# Nanobody designs against a Thiorhodococcus minor fasciclin domain-containing protein

The target was a fasciclin domain-containing protein from Thiorhodococcus minor.

Target sequence: MDERLKGKGPYTIFVPLDSAFDQLSEAQRQRLMENDEAMSKLISRHIVSGRIGMTDLMQMDEVETIDGNAVALASGPGPNLRYGGSEVVKGNLAAGNGIVHVVDRVLM

Starting nanobody, numbered sequentially rather than by an antibody scheme: QVQLVESGGGSVQAGGSLRLSCAASGYTFSDYLIAWFRQAPGKGDERVAVINPRSGTTNYADSVKGRFTISQDNAKNTVYLQMNSLKPEDTALYYCASVDTDIYYVGYTNWGQGTQVTVSS

Here is the predicted structure of the unmutated complex.
Amino acid sequence: MDERLKGKGPYTIFVPLDSAFDQLSEAQRQRLMENDEAMSKLISRHIVSGRIGMTDLMQMDEVETIDGNAVALASGPGPNLRYGGSEVVKGNLAAGNGIVHVVDRVLM
Amino acid sequence: QVQLVESGGGSVQAGGSLRLSCAASGYTFSDYLIAWFRQAPGKGDERVAVINPRSGTTNYADSVKGRFTISQDNAKNTVYLQMNSLKPEDTALYYCASVDTDIYYVGYTNWGQGTQVTVSS
């Protein structure tokens, strides 16, 4: 557990489906396996401070991840909210004092 | 079933104004998040405004901030989009959408058929 996250919750976590990881190229997988900083940044792009449910996300244009980067939020003609280049496929899952949303792609 | 019916579209000269209405039947708006979208020819859909009728919270696309205003009349189950200082780039099919926040959802679940807005230069 990253010690920087201790005592700072709650968090909203965007968790990719297992199949989303199958979409990574061999080069992308190799980079993540060889570089702890790259893996840490990948993980941090999926974590947002605060408990942010779907109702709030659908009213927002972006969220800031725990490493300070912005991720765009968009609703479009499809039924699903987009988190960056990914779609939320299951939302509002309780996870301790936080919340999980499942997405269909890894946000690189 | 929730039904959404848009009205108020039409043709207007650049710089003009229009007010769109989105009337709901089958549910009260106080339980729904409501948004206006537009689809311009050859472009994808854009959410131009959203309102949470329970809280009154609103948000706007950058392209329309300061020119468009979303508002509601819960007694009439109607959401409005006031569009001022219209530009030719605002020409699009405008439609409203809603979601029932009391059920499993990941996006908008109800969609209107839309009302055409045409802005001539």
């Amino acid at each position: 557990m990253d010690e920087r996250l201790k005592g700072k919750g709650p968090y909203t976590i965007f968790v990719p489906l297992d199949s989303a990881f199958d979409q990574l190229s061999e080069a992308q997988r190799q980079r993540l396996m060889e570089n702890d900083e790259a893996m840490s940044k990948l993980i941090s792009r999926h974590i947002v401070s605060g408990r942010i449910g779907m109702t709030d996300l659908m009213q927002m244009d972006e969220v800031e991840t725990i490493d300070g980067n912005a991720v765009a939020l968009a609703s479009g003609p499809g039924p699903n909210l987009r988190y960056g280049g990914s779609e939320v496929v299951k939302g509002n899952l309780a996870a301790g004092n936080g919340i999980v949303h499942v997405v269909d792609r890894v946000l690189m | 079933q929730v039904q959404l019916v848009e009205s108020g579209g039409g043709s207007v000269q650049a710089g003009g104004s229009l007010r769109l209405s989105c009337a709901a039947s089958g549910y009260t708006f106080s339980d729904y998040l409501i948004a206006w979208f537009r689809q311009a020819p050859g472009k994808g859909d854009e959410r131009v405004a959203v309102i949470n009728p329970r809280s009154g919270t609103t948000n706007y696309a950058d392209s329309v901030k300061g020119r468009f205003t979303i508002s509601q009349d819960n007694a009439k189950n109607t959401v409005y989009l006031q569009m001022n200082s219209l530009k030719p780039e605002d020409t699009a099919l405008y439609y409203c959408a809603s979601v029932d926040t009391d059920i499993y959802y990941v996006g908008y679940t109800n969609w209107g058929q839309g009302t055409q807005v045409t802005v001539s230069s």

All structures and binding changes described here were predicted by computation, and none was observed in an experiment.

## Binder loops CDR2 and CDR3

The first design made the replacement Asn59Gly in the binder's CDR2. The starting nanobody, which served as the reference, had no reliable pose, so Asn59 had no known partner. Computed binding stayed about level. The pose remained uncertain, and Asn59 was kept.

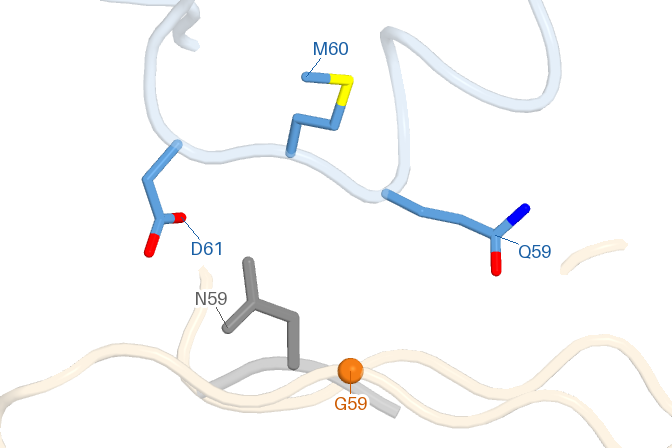
Asn59Gly near target Gln59, Met60 and Asp61, with the old side chain in gray, the new one in orange and the target's residues in blue. In every panel, a dashed line is a polar contact in that particular model; the text counts only contacts that most of the models share.

Tyr105Leu and Gly107Val were then tried together in CDR3, again with no known contacts for the old residues. The result was a predicted loss. The model still could not place the binder reliably, so no contacts were available to explain it.

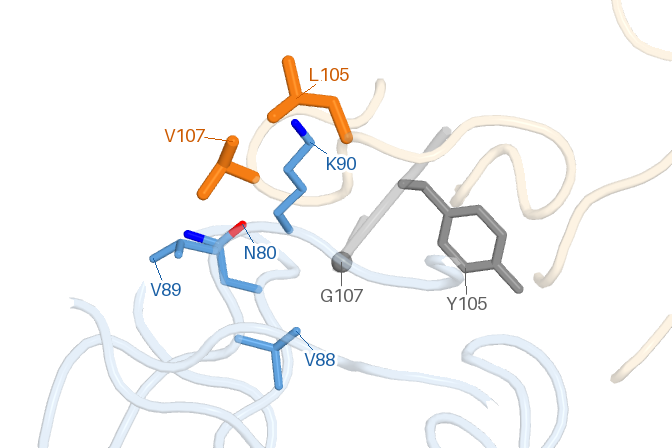
Tyr105Leu and Gly107Val near target Asn80, Val88, Val89 and Lys90, with the old binder laid onto the new pose.

Another CDR3 design combined Ile103Thr and Tyr108Phe, at positions whose partners were equally unknown. It brought a large predicted gain and became the reference. A credible pose appeared, with Phe108 against target Met58 and Ser75, while Thr103 made no consistent contact. A nonpolar ring suits a methionine neighbour, although this design alone could not divide the credit.

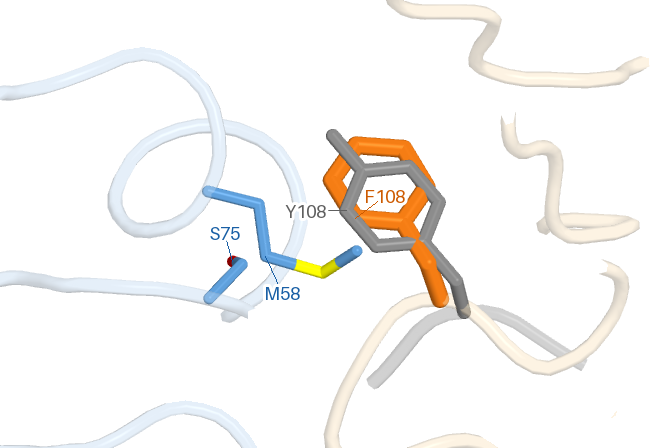
Tyr108Phe with target Met58 and Ser75.

## Around the target's Met54 to Gln59 helix

Val50Asn and Tyr105Val replaced two residues facing this helix. Binder Val50 had rested on target Gln59, and Tyr105 had lain against target Met54 and Met58 while hydrogen-bonding to Thr55. Computed binding fell sharply. Asn50 added a hydrogen bond to Gln59, but Val105 only grazed Met54, and binder Arg47 lost its bonds to the backbone of target Met58 and Met60. Valine was probably too short to do the tyrosine's work, though Asn50 may have contributed.

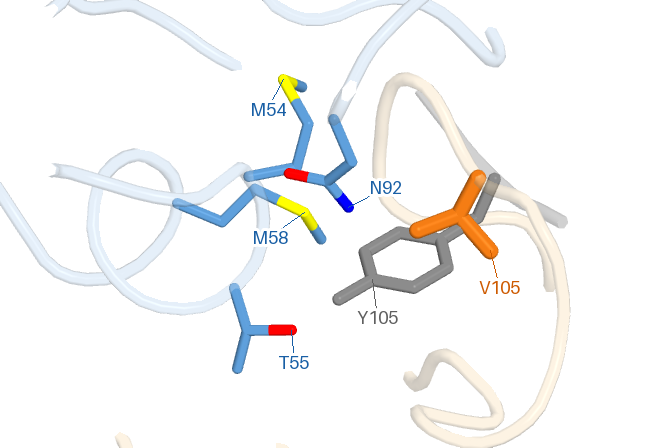
Tyr105Val with target Met54, Thr55, Met58 and Asn92.

Val99Gly and Phe108Leu trimmed two binder side chains that had both touched target Met58, with Phe108 also reaching Ser75. The pair was predicted to weaken binding greatly, and the pose became unreliable. Removing so much nonpolar surface around one methionine was a plausible cause.

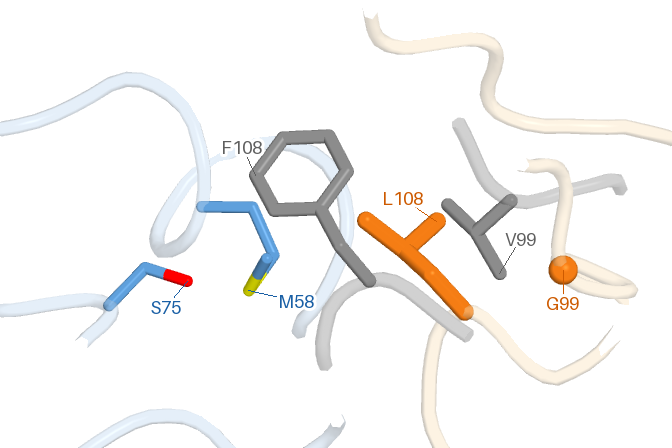
Phe108Leu and Val99Gly with target Met58 and Ser75.

Phe108Tyr, made alone, restored the hydroxyl to the ring beside target Met58 and Ser75. A large predicted loss followed. Tyr108 kept both neighbours, but three binder residues lost hydrogen bonds: Asn59 to target Gln59, Tyr104 to the Gly91 backbone, and Gly107 to the Pro79 backbone. The hydroxyl seemed to fit poorly and unsettle the wider interface. This reversal also showed that Phe108 was important to the earlier predicted gain.

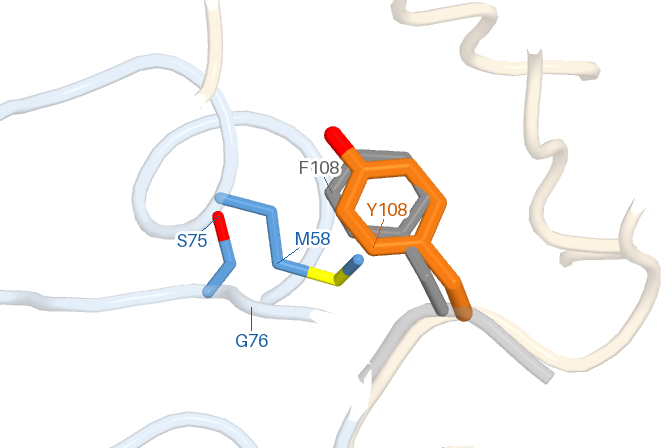
Phe108Tyr with target Met58, Ser75 and Gly76.

The next design paired Thr101Ile with Tyr105Asp. Binder Thr101 had only brushed target Thr55, whereas Tyr105 had engaged Met54, Thr55 and Met58. Computed binding went down steeply. Ile101 remained marginal, and Asp105 kept just a faint contact with Met54. Small gains elsewhere, including binder Asp45 against target Pro77, came with lost hydrogen bonds. A short, charged side chain was probably a poor match for two methionines.

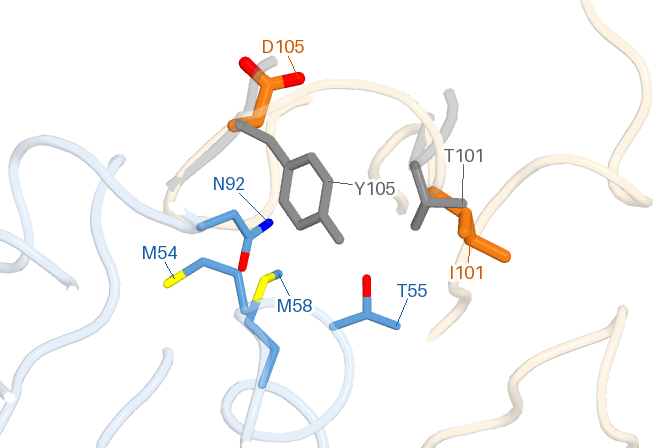
Tyr105Asp and Thr101Ile with target Met54, Thr55, Met58 and Asn92.

Val99Trp put a bulky ring where the binder's valine had met target Met58. It was predicted to weaken binding severely, and no dependable pose remained. The site probably lacked room for tryptophan, however well that residue can pair with methionine elsewhere.

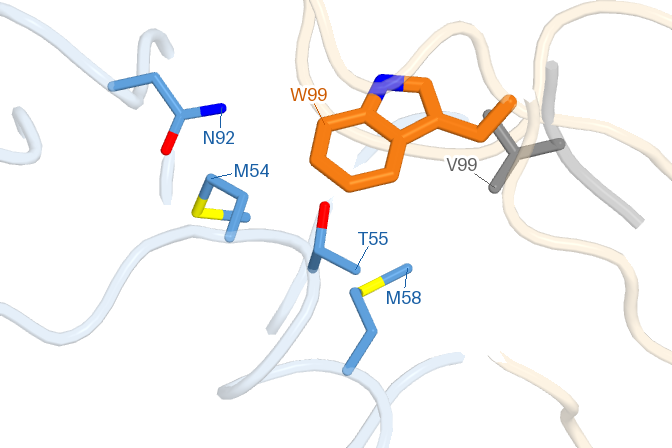
Val99Trp with target Met54, Thr55, Met58 and Asn92.

Thr101Ile was then made by itself, at the binder's light contact with target Thr55. Predicted binding was essentially unchanged, and the reference stood. Ile101 still only skimmed Thr55, while binder Tyr104 picked up a hydrogen bond to the backbone of target Val89. This neutral result pointed to Tyr105Asp as the damaging half of the earlier pair.

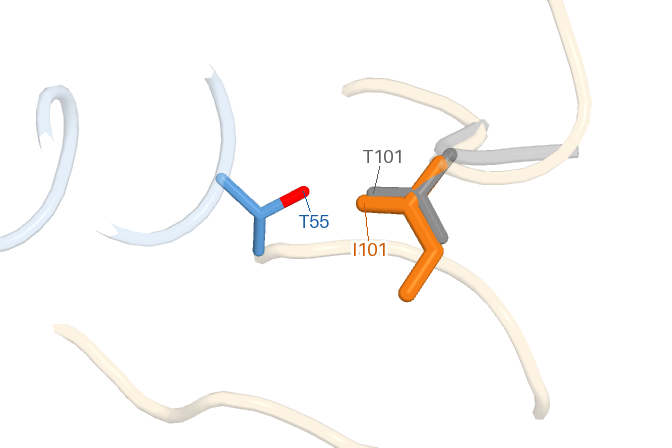
Thr101Ile with target Thr55.

## CDR3 between the helix and the target's loops

Tyr104Trp and Tyr105Asn altered adjacent binder tyrosines. The first had hydrogen-bonded to the backbone of target Gly91, and the second had covered Met54 and Met58 and bonded to Thr55. The outcome was a large predicted loss. Trp104 lay against target Asn92 without the Gly91 bond, and Asn105 hardly reached Met54. As with valine and aspartate, a small residue at 105 gave up most of the helix contact, a likely cause even though Trp104 could not be cleared.

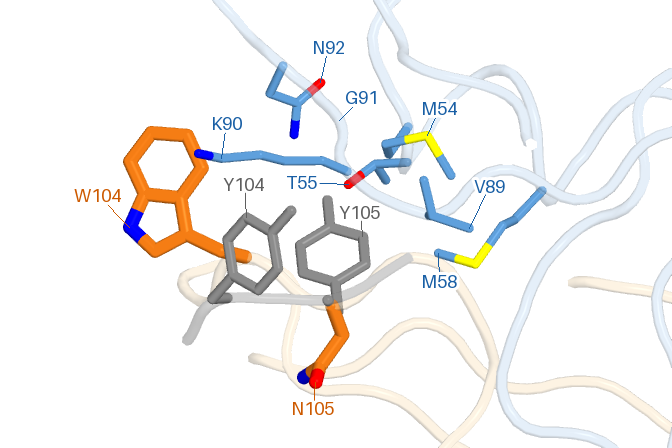
Tyr104Trp and Tyr105Asn with target Met54, Thr55, Met58 and Val89 through Asn92.

Thr57Leu and Tyr104Leu changed a CDR2 residue at the fringe of target Gln59 and the tyrosine bonded to target Gly91. Computed binding went down. Leu57 stayed peripheral, but Leu104 settled against target Met54, Thr55 and Met58 and bonded to Asn92 through its backbone. Meanwhile, binder Tyr105 lost its packing on Met54, and Leu33 lost Thr55. The loop apparently rearranged, making new contacts at the expense of better ones.

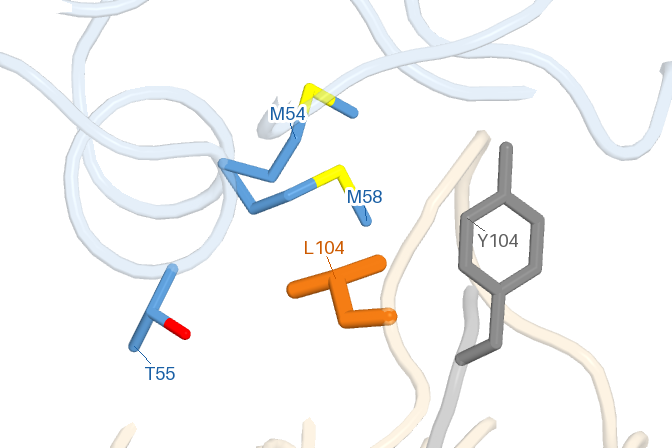
Tyr104Leu with target Met54, Thr55 and Met58, with the old binder laid onto the new pose.

Val106Ile added one methylene to a binder residue that had nestled against target Asn80, Val88 and Lys90 and shared a backbone hydrogen bond with Leu81. Predicted binding dropped heavily. Ile106 kept all those contacts and added Val89, while binder Leu33 lost its contact with target Thr55. The contacts did not account for so large a loss, although a tight site might have passed strain to the rest of the interface.

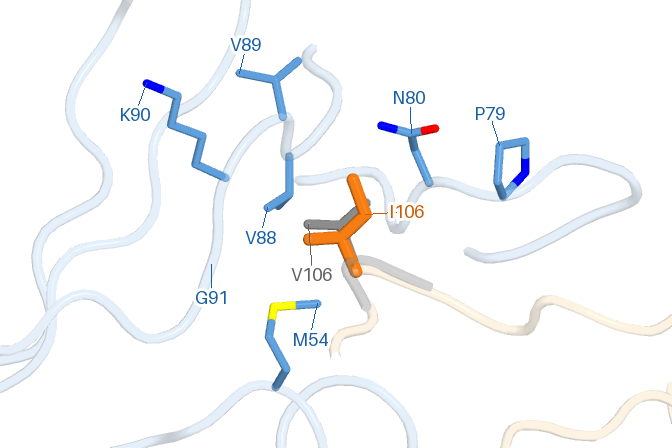
Val106Ile with target Met54, Pro79, Asn80 and Val88 through Gly91.

Thr101Leu returned to the binder position that had just brushed target Thr55. This replacement was predicted to strengthen binding, and the design became the reference. Leu101 touched Thr55 only lightly too, so the contacts offered no explanation. Since isoleucine had been neutral, leucine's shape or backbone preference may have mattered more than hydrophobicity alone.

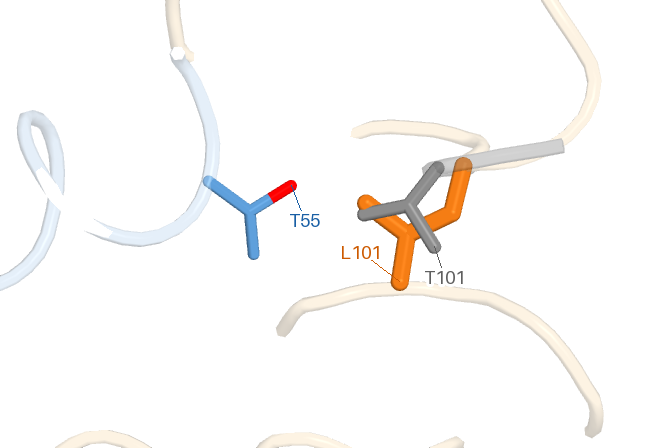
Thr101Leu with target Thr55.

Leu33Ala and Val106Tyr shrank one binder side chain and enlarged another. Leu33, in CDR1, had sat against target Thr55, Met58 and Gln59, and Val106 against Asn80, Val88 and Lys90, with its backbone bonded to Leu81. The design gave a large predicted loss and could not be placed with confidence. Alanine may have left a gap over the helix, and tyrosine may have crowded a site where even isoleucine had fared badly.

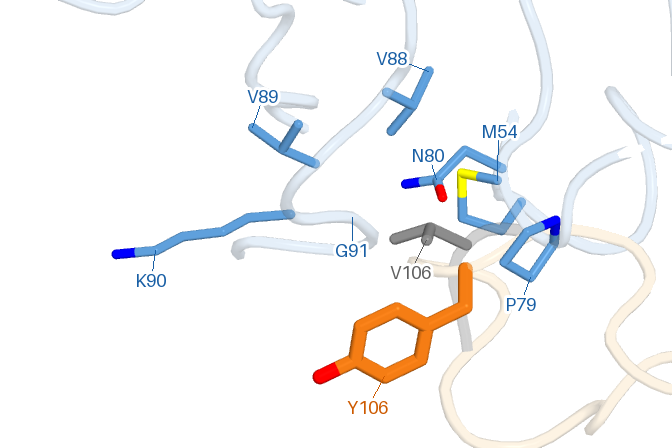
Val106Tyr with target Met54, Pro79, Asn80 and Val88 through Gly91, with the variant laid onto the reference's pose.

## The helix's polar face and the flanks of CDR3

Asp31Asn and Asn52Asp moved a negative charge from CDR1 to CDR2. Binder Asp31 had had no regular partner, and Asn52 had lightly touched target Thr55 and Gln59. Computed binding went up, and both replacements entered the reference. Asn31 still had no steady partner, while Asp52 hydrogen-bonded to Gln59 despite lying near the like charge of target Asp56. Binder Arg54 now formed a salt bridge with Asp56 and joined Leu101 in packing against Thr55, although Val99 lost its contact with Met58. Asp52 may have helped position the arginine, but neither replacement was tested alone.

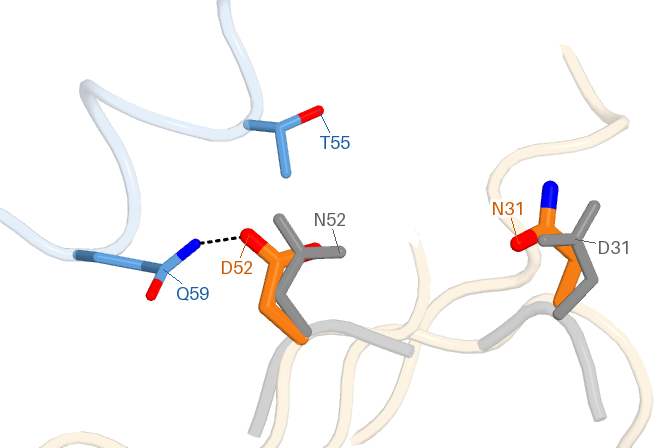
Asn52Asp and Asp31Asn with target Thr55 and Gln59.

Arg54Gly and Thr109Val followed. Binder Arg54 had supplied that salt bridge and the Thr55 contact, while Thr109 had merely grazed target Pro79. The pair was predicted to weaken binding substantially. Neither new residue held a lasting contact, and binder Asp52 no longer sat close to target Asp56. Losing the arginine was the likelier cause, since it had contributed far more contact than the threonine.

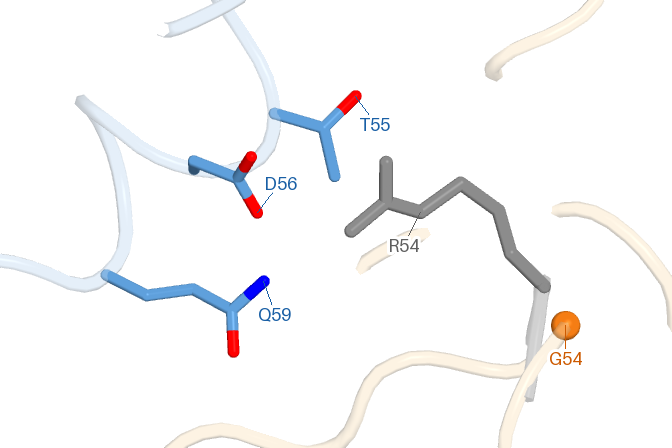
Arg54Gly with target Thr55, Asp56 and Gln59.

Phe108Ser removed the binder's ring from target Met58 and Ser75. Computed binding declined sharply. Ser108 found no stable partner and the pose shifted, bringing binder Phe37 onto target Pro79 while Leu33 lost its packing on Gln59 and Arg47 its bond to that residue's backbone. The ring probably helped fix the orientation of the whole nanobody.

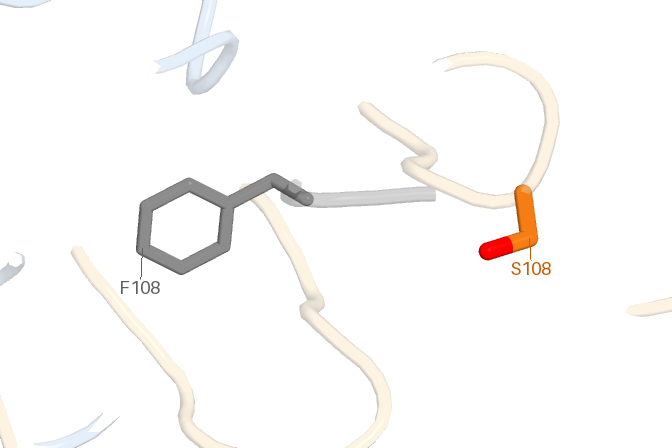
Phe108Ser, with the old binder laid onto the new pose and no target residue close enough to be drawn.

Leu101Arg and Tyr105Arg introduced two positive charges where binder Leu101 had rested on target Thr55 and Tyr105 had spanned Met54, Thr55 and Met58. There was a large predicted loss, with no trustworthy pose. Although target Asp56 lay on the same helix, these positions faced uncharged residues, which probably suited arginine poorly.

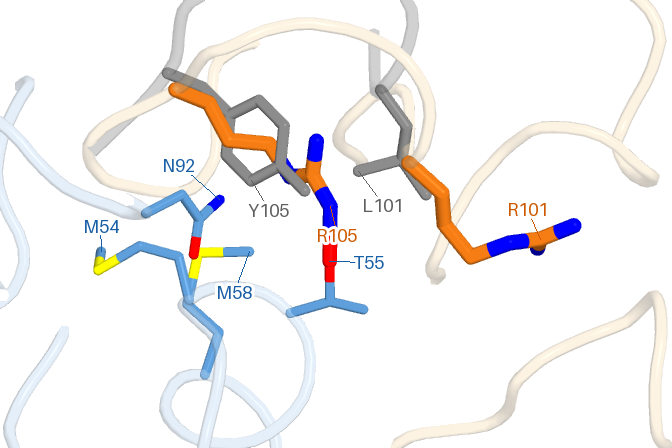
Tyr105Arg and Leu101Arg with target Met54, Thr55, Met58 and Asn92.

Tyr104Leu and Phe108Leu replaced the binder rings that had bonded to the target's Gly91 backbone and leaned on Met58 and Ser75, respectively. Predicted binding fell far below the reference, and the pose was again uncertain. Each replacement had already appeared in a losing pair. That suggested leucine was a poor stand-in for either ring, though neither replacement was isolated.

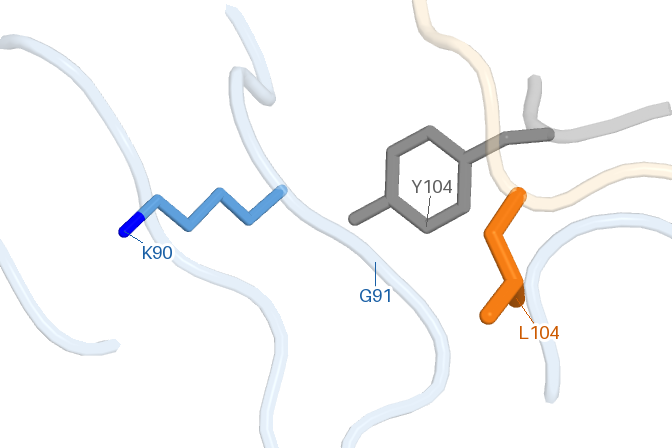
Tyr104Leu with target Lys90 and Gly91, with the variant laid onto the reference's pose.

## The whole interface

The best design carried Asp31Asn, Asn52Asp, Thr101Leu, Ile103Thr and Tyr108Phe. It had a confidently modelled interface and a large predicted gain over the starting nanobody.

Its sequence was: QVQLVESGGGSVQAGGSLRLSCAASGYTFSNYLIAWFRQAPGKGDERVAVIDPRSGTTNYADSVKGRFTISQDNAKNTVYLQMNSLKPEDTALYYCASVDLDTYYVGFTNWGQGTQVTVSS

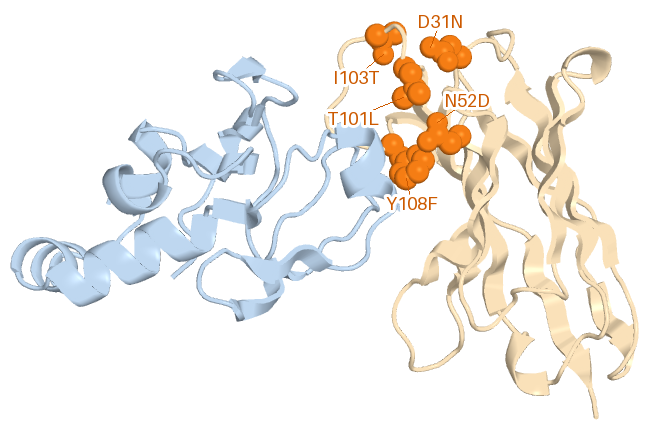
The final complex, with the target in pale blue, the binder in pale orange and the side chains that differ from the start as orange spheres.

The predictions favored nonpolar cover for the target helix around Met54, Thr55 and Met58. Binder Phe108 had the clearest support, since both tyrosine and serine caused large predicted losses on their own. Tyr105 supplied a ring for the methionines and a hydrogen bond to Thr55, and every design that replaced it lost predicted binding, though always alongside another replacement. Leu33 and Leu101 completed this cover.

On the helix's polar side, the predictions favored binder Arg54 opposite target Asp56, with Asp52 and Asn59 hydrogen-bonding to target Gln59 and Val50 resting against it. Framework Arg47 bonded to the helix backbone and paired with target Asp61, while Phe37 and Trp111 lay against target Ser75.

Along the target's loops, the favored CDR3 kept Tyr104 bonded to the Gly91 backbone, a compact Val106 beside Asn80, Val88 and Lys90, and backbone bonds from Val106 and Gly107 to Leu81 and Pro79. The predictions argued against extra bulk at binder positions 99 and 106, small or charged residues at 105, and a hydroxyl at 108. Added contacts alone were a poor guide, as several designs gained them while computed binding went down.